# Minibinder design against a Bacillales nucleotidyltransferase domain protein

The target was a polymerase beta nucleotidyltransferase domain-containing protein from Bacillales, possibly represented by a single domain.

Target sequence: MEENRERILMALKGIITDTLHDTDAKVYLFGSWAREEEKQSSDIDIAVESNSRISSSKWFELHDIIEESTIPYRVDIVNLEHASSALIKNVKKEGILWSGFGND

Starting minibinder: HLSREERLFARFRRALSEREYERNSFRIARYGLAFLVVIETDDPEIRARARRALEKLRREARRDRVARKVLAVIEEAAQ

The two are predicted to dock like this:
């Protein structure tokens, strides 16, 4: 259970890192997977924040590679630039920073 | 001023119920972004990948109501 979780999250993190490595994006895991409360049907919730604009090509590539991967869960990717204040606050409160700048 | 991306995704939100959108958000994003790539991008490799994604959407639309709605929005935007 724990080992399968870790393998899935590592695979997803690898895809995101490889795709966004040349950007200033900050990427957070949030939601039930960040709280370790995920169920078999739980989506993996990912939030992306960037000071510079990420191109449509880069966003497409991220979605396309994840879809073609072997990750057996739905992945929900949220661009924090367009997110509600409530969602941003929640991600900042409980999210786990995966890539980008260090911890606060 | 809404960007082309924002206008496109607003159309998806209007064409699909809240439940349909929520359950299919990743898929809607993939196909909407593929369309934007096809019309905006000079890179032939990524454009070819985006075209393949849209062909997959066309095949899905034959048997999937959400895919048909997504395709209809994209086709309207392409006119």
């Amino acid at each position: 259970m724990e080992e399968n979780r870790e393998r899935i999250l590592m695979a997803l993190k690898g895809i995101i890192t490889d795709t966004l490595h040349d950007t200033d994006a900050k990427v957070y895991l949030f939601g039930s997977w960040a709280r370790e409360e995920e169920k078999q049907s739980s989506d993996i919730d990912i939030a992306v924040e960037s000071n510079s604009r990420i191109s449509s090509s880069k966003w497409f590539e991220l979605h396309d590679i994840i879809e073609e991967s072997t990750i057996p869960y739905r992945v929900d990717i949220v661009n924090l630039e367009h997110a509600s204040s409530a969602l941003i606050k929640n991600v900042k409160k409980e999210g786990i920073l995966w890539s980008g700048f260090g911890n606060d | 001023h809404l960007s082309r991306e924002e206008r496109l995704f607003a159309r998806f939100r209007r064409a699909l119920s809240e439940r349909e959108y929520e359950r299919n958000s990743f898929r809607i994003a993939r196909y909407g972004l593929a369309f934007l790539v096809v019309i905006e991008t000079d890179d032939p490799e990524i454009r070819a990948r985006a075209r393949r994604a849209l062909e997959k959407l066309r095949r899905e639309a034959r048997r999937d109501r959400v895919a048909r709605k997504v395709l209809a929005v994209i086709e309207e935007a392409a006119q």

All structures and outcomes here are model-based predictions, and none has been tested experimentally.

Round 1. With isoleucine in place of the binder's Arg23, predicted affinity declined from that of the starting sequence, which remained the working design. Both residues, in the binder's second helix, made a backbone hydrogen bond to Arg74 in a target loop. The contacts therefore did not explain the decline.

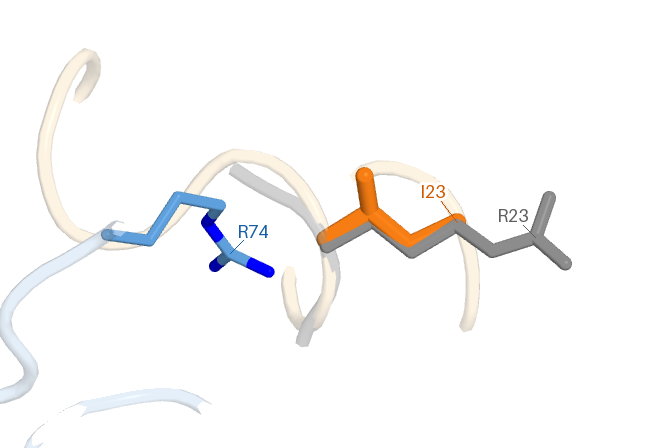
Isoleucine in place of Arg23 near target Arg74, with the old side chain in gray, the new one in orange and target residues in blue. These views use one predicted model apiece and draw its polar contacts as dashes; the discussion ignores those that don't recur across predictions.

Round 2. Tyrosine in place of Phe26, together with leucine in place of Thr41, was predicted to be highly detrimental, and neither was kept. Phe26, in the second helix, had packed against the target's His63, Ile66, Val75 and Ile77, while Thr41, in a loop, had only grazed target Ser57. The variant could not be placed reliably on the target, and this round alone could not apportion the blame.

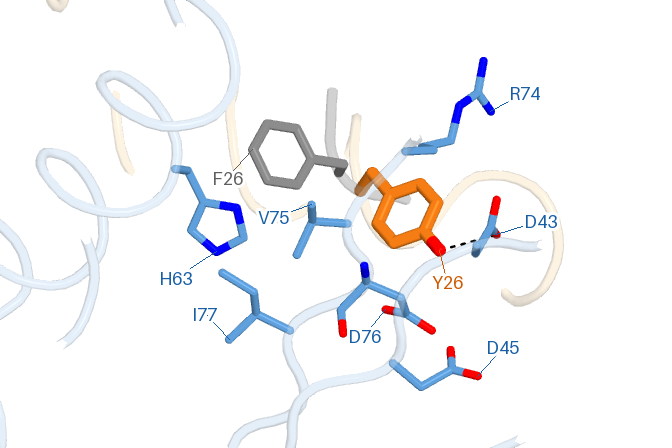
Tyrosine in place of Phe26, with target residues including His63, Arg74, Val75 and Ile77.

Round 3. With only tyrosine in place of Phe26, predicted recognition of the target was poorer, and the change was dropped. Tyrosine packed against and hydrogen-bonded to target Arg74, but gave up phenylalanine's contacts, and binder Arg23 lost its backbone bond. The added hydroxyl probably suited the largely hydrophobic patch badly. The loss was milder than in round 2, suggesting that leucine at 41 had added harm there.

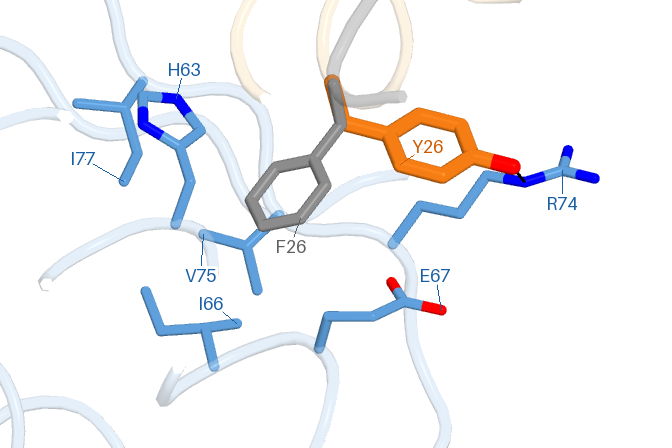
Tyrosine in place of Phe26, with target His63, Ile66, Glu67, Arg74, Val75 and Ile77.

Round 4. Glutamate in place of Arg23 left predicted affinity essentially flat and was not adopted. The backbone hydrogen bond to target Arg74 survived the charge reversal. Taken with round 1, this suggested that the position accepted either charge but preferred a polar side chain to a branched hydrophobic one.

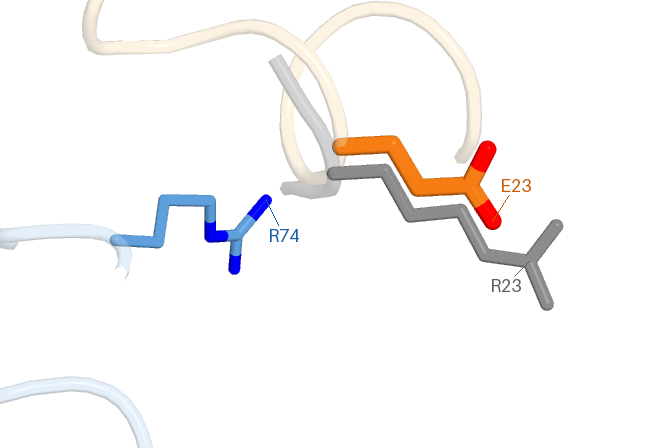
Glutamate in place of Arg23, beside target Arg74.

Round 5. When tryptophan was put in place of Glu22, predicted binding went down, so glutamate stayed. This second-helix residue had made no lasting contact with the target. The large indole ring only brushed target Arg74, although binder Ile46 gained packing against target Glu61. These small differences offered no clear reason for the loss.

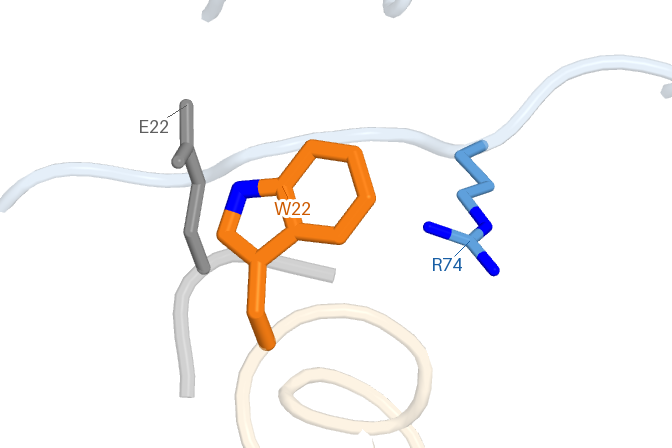
Tryptophan in place of Glu22, near target Arg74.

Round 6. Asparagine in place of both Glu6 and Arg49 shifted predicted binding unfavorably, and the pair was discarded. Position 6, in the first helix, lost a faint contact with target His82. Arg49, in the third helix, had formed salt bridges with the target's Glu61 and Asp64, whereas the short, neutral asparagine scarcely reached Phe60 and Asp64. Losing the bridges was the likelier cause, and a new hydrogen bond from binder Glu5 to target Ser56 did not compensate.

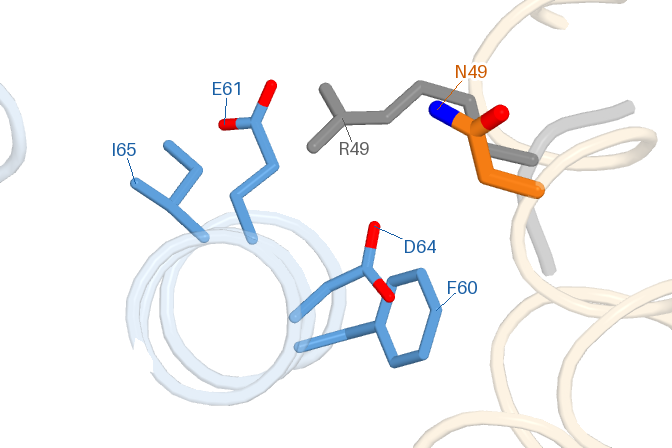
Asparagine in place of Arg49, with target Phe60, Glu61, Asp64 and Ile65.

Round 7. For isoleucine in place of Ala50 with glutamate in place of Lys56, predicted affinity fell far below the working design's, and neither was retained. In the third helix, Ala50 had lain against target Phe60, and Lys56 had skimmed the target's Glu67 and Glu68. No trustworthy binding arrangement emerged. Crowding of the Phe60 ring and repulsion between glutamates were both plausible causes.

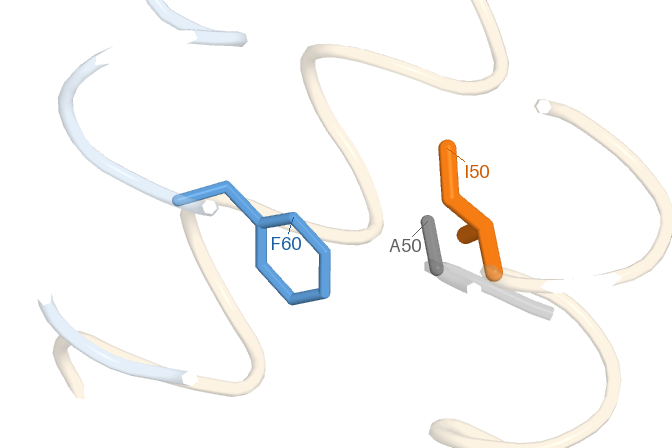
Isoleucine in place of Ala50 beside target Phe60, overlaid on the earlier design's pose.

Round 8. Glutamate in place of Val37, combined with valine in place of Ala50, was judged strongly detrimental to predicted binding and was set aside. Val37, in the second helix, had rested on the target's Ser57 and Phe60, and Ala50 on the same ring. The variant's position on the target was uncertain. A charge beside the ring, extra bulk against it, or both may have been responsible.

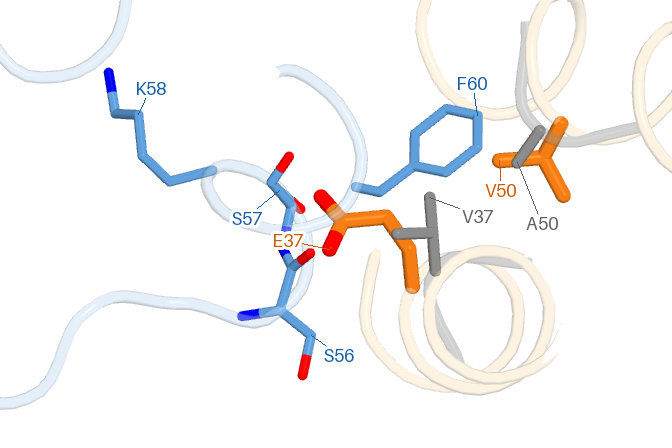
Glutamate in place of Val37 and valine in place of Ala50, overlaid on the earlier design's pose, with target Ser56, Ser57, Lys58 and Phe60.

Round 9. With alanine in place of Ile46, predicted recognition was much poorer, so isoleucine stayed. This third-helix residue had packed against target Phe60, and shortening it was enough to leave the complex without a well-defined arrangement. The position probably needed a sizeable hydrophobic side chain to help enclose the ring.

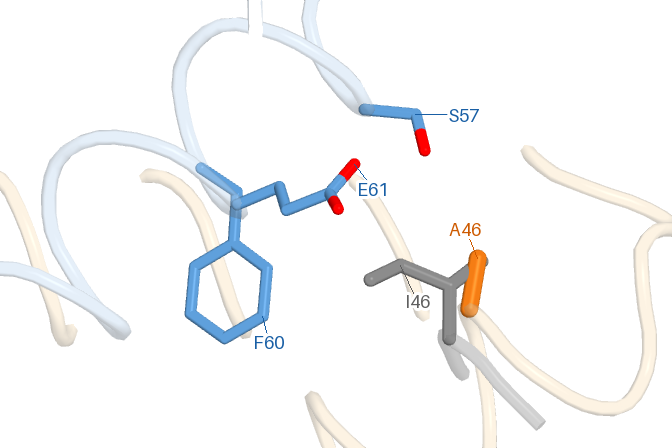
Alanine in place of Ile46, with target Ser57, Phe60 and Glu61.

Round 10. Glycine in place of Arg30, alongside histidine in place of Ile46, sent predicted affinity sharply down, and both were dropped. Arg30, in the second helix, had packed against the target's His63 and Glu67 and formed salt bridges with Asp64 and Glu68. Glycine removed that side chain and tends to destabilize helices, while histidine brought polarity next to target Phe60. Either could have explained why no dependable complex was modelled.

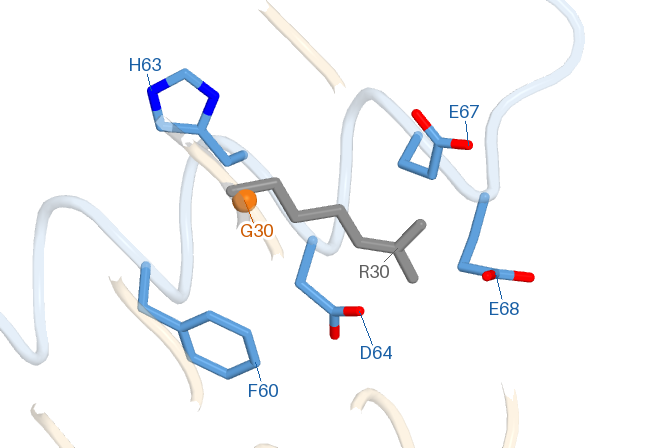
Glycine in place of Arg30, with target Phe60, His63, Asp64, Glu67 and Glu68.

Round 11. Putting leucine in place of Phe26 lowered predicted binding, and the change was not kept. Leucine still met the target's His63, Ile66 and Ile77 and added Glu67, but missed Val75. Binder Arg30 also traded its packing on target His63 for packing on Asp64 and Glu68. Given the tyrosine result, the patch seemed best filled by an aromatic ring with no polar group.

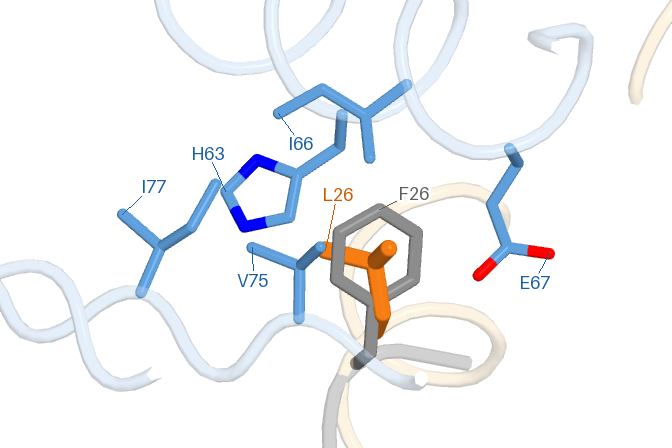
Leucine in place of Phe26, with target His63, Ile66, Glu67, Val75 and Ile77.

Round 12. Serine in place of Glu6, paired with isoleucine in place of Leu33, shifted predicted binding very unfavorably, and the working design stood. Glu6 had been marginal to the interface, but Leu33, in the second helix, had sat against the target's Trp59, Phe60 and His63. The model could not settle on a binding mode. Isoleucine branches close to the backbone and may have fitted those rings poorly, though it was not tried alone.

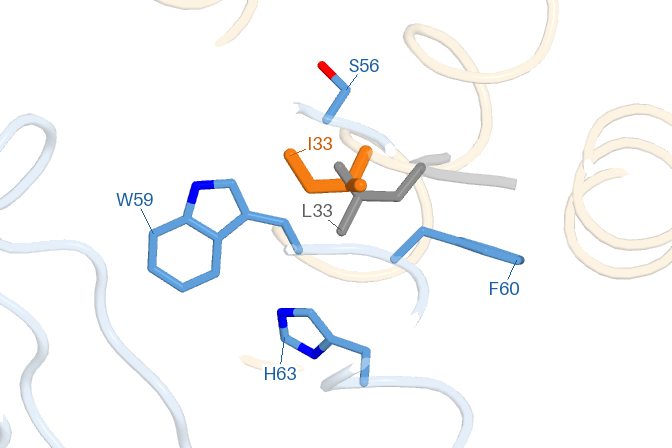
Isoleucine in place of Leu33, with target Ser56, Trp59, Phe60 and His63.

Round 13. With phenylalanine in place of Leu36 and lysine in place of Arg49, predicted affinity declined, and neither was carried forward. Position 36, in the second helix, lost its light touch on target Ser56. Lysine kept the positive charge but packed on target Phe60 without bridging to Glu61 and Asp64. Binder Ile46 gained target Glu61, while Val37 lost Ser57. As in round 6, arginine's reach and broad charged group may have been missed, but a second change again clouded the inference.

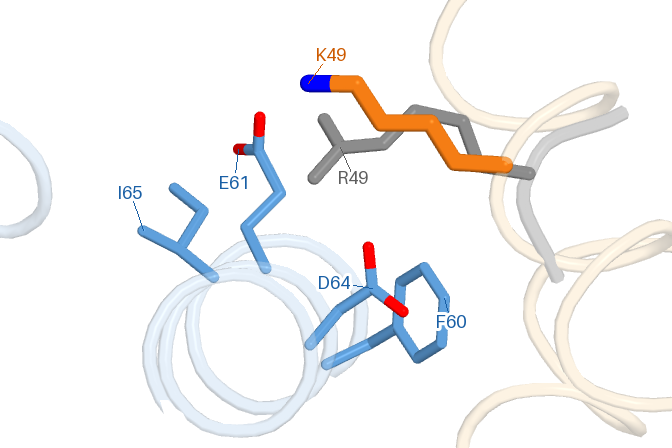
Lysine in place of Arg49, with target Phe60, Glu61, Asp64 and Ile65.

Round 14. The verdict on lysine in place of Glu22 plus isoleucine in place of Ala34 was a large predicted loss, and both were discarded. Glu22 had had no stable partner on the target, whereas Ala34, also in the second helix, had lain against target Phe60. The variant could not be docked with confidence. Crowding at 34 seemed the likelier explanation, without excluding an effect of the lysine.

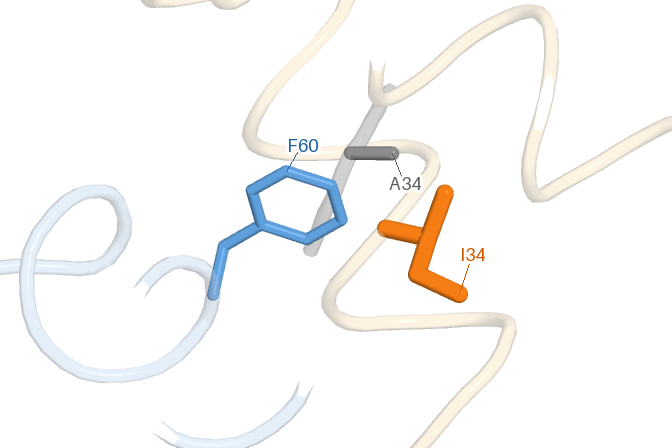
Isoleucine in place of Ala34, beside target Phe60.

Round 15. With serine in place of Ala50, predicted recognition was far poorer, so alanine remained. Serine still packed against target Phe60, and binder Arg30 lost its packing on target His63, which hardly accounted for so large a drop. A hydroxyl may have been costly in a tight, nonpolar space. With rounds 7 and 8, this pointed to a position that needed to be both small and hydrophobic.

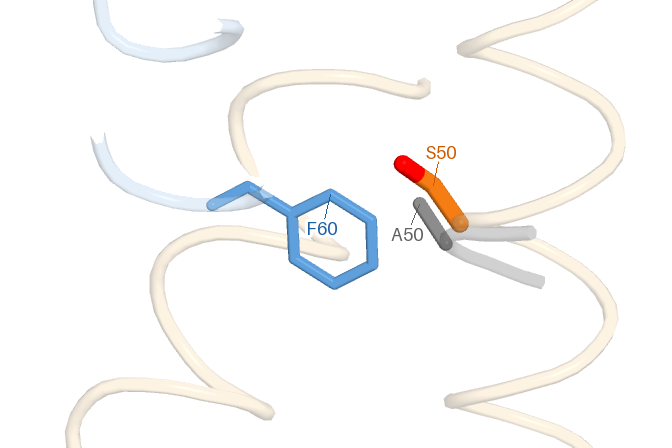
Serine in place of Ala50, beside target Phe60.

Round 16. Histidine in place of Ala29, together with leucine in place of Ile46, sent predicted affinity up, and this variant became the working design. In the second helix, histidine packed against target His63 as alanine had. Leucine kept target Phe60 and extended to Ser57 and Glu61. Binder Glu5 gained a hydrogen bond to target Ser56, while Val37 lost target Ser57. A larger surface at 29 or a better hydrophobic fit at 46 could have helped, but neither change was isolated.

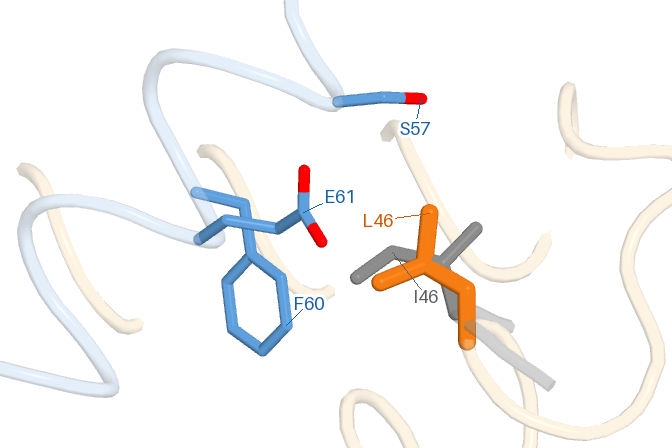
Leucine in place of Ile46, with target Ser57, Phe60 and Glu61.

Round 17. When alanine was put in place of Ile39, predicted binding stayed about level with the new working design, and the change was not adopted. Neither side chain at this second-helix position made sustained contact with the target, which probably explained the tolerance. A salt bridge appeared between binder Glu5 and target Arg53 without evident benefit.

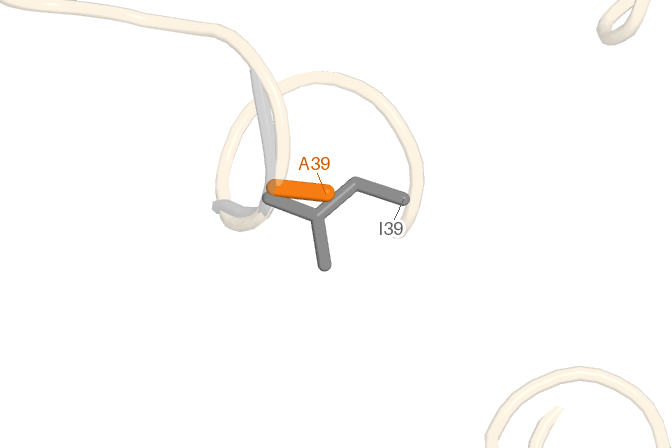
Alanine in place of Ile39, with no target residue close enough to be drawn.

Round 18. Phenylalanine in place of Leu33 shifted predicted binding very favorably and joined the working design. Leucine had by then been packing against the target's Ser56, Trp59 and Phe60, and phenylalanine met the same residues. Its broad, flat ring probably fitted the two aromatic side chains more fully. Binder Arg49 also gained packing on target Phe60, and Glu5 exchanged its hydrogen bond to target Ser56 for a salt bridge with Arg53.

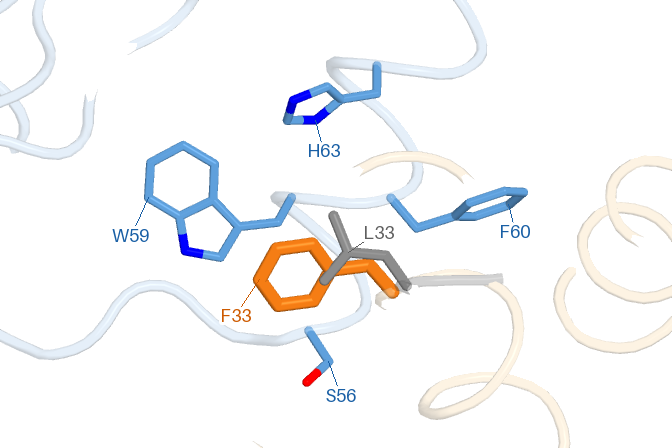
Phenylalanine in place of Leu33, with target Ser56, Trp59, Phe60 and His63.

The best design overall carried histidine in place of Ala29, phenylalanine in place of Leu33 and leucine in place of Ile46. It was predicted to bind far better than the starting sequence, with a confidently modelled interface.

Final minibinder: HLSREERLFARFRRALSEREYERNSFRIHRYGFAFLVVIETDDPELRARARRALEKLRREARRDRVARKVLAVIEEAAQ

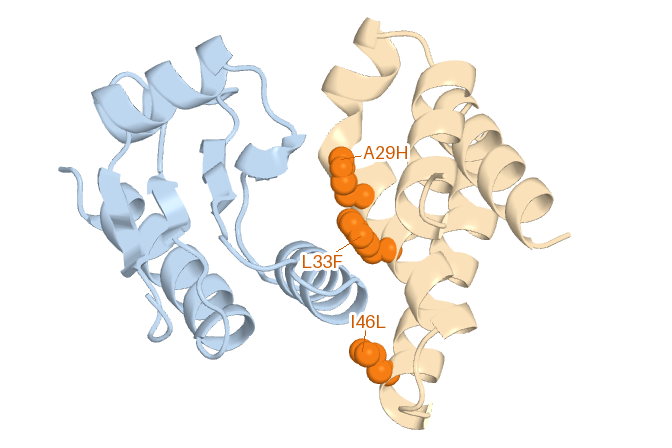
The final complex, with the target in pale blue, the binder in pale orange and the side chains that differ from the start as orange spheres.

The predictions favored a binder whose second and third helices enclosed the target's Phe60 with nonpolar side chains. Binder Phe33, which also met target Trp59, gave the clearest gain from a single change. Val37 and Leu46 supplied medium-sized hydrophobic groups, while Ala34, Ala50 and Ala53 lay close against the ring. Nearby, binder Phe26 was preferred over tyrosine or leucine on the target's Ile66, Val75 and Ile77, and His29 rested against target His63.

Beside this core, the predictions favored positive charge facing the target's acidic residues. Binder Arg30 bridged to Asp64, Glu67 and Glu68, Arg49 to Glu61 and Asp64, and Lys56 to Glu68. At the edges, binder Glu5 paired with target Arg53, and position 23 held target Arg74 through the backbone, tolerating glutamate but doing worse with isoleucine.

The clearest things to avoid were shrinking binder position 46, adding a hydroxyl at 26 or 50, and tryptophan at 22. On the weaker evidence of paired changes, the predictions also disfavored bulk at 34 or 50, isoleucine at 33, a negative charge at 37 or 56, and giving up either Arg30 or Arg49.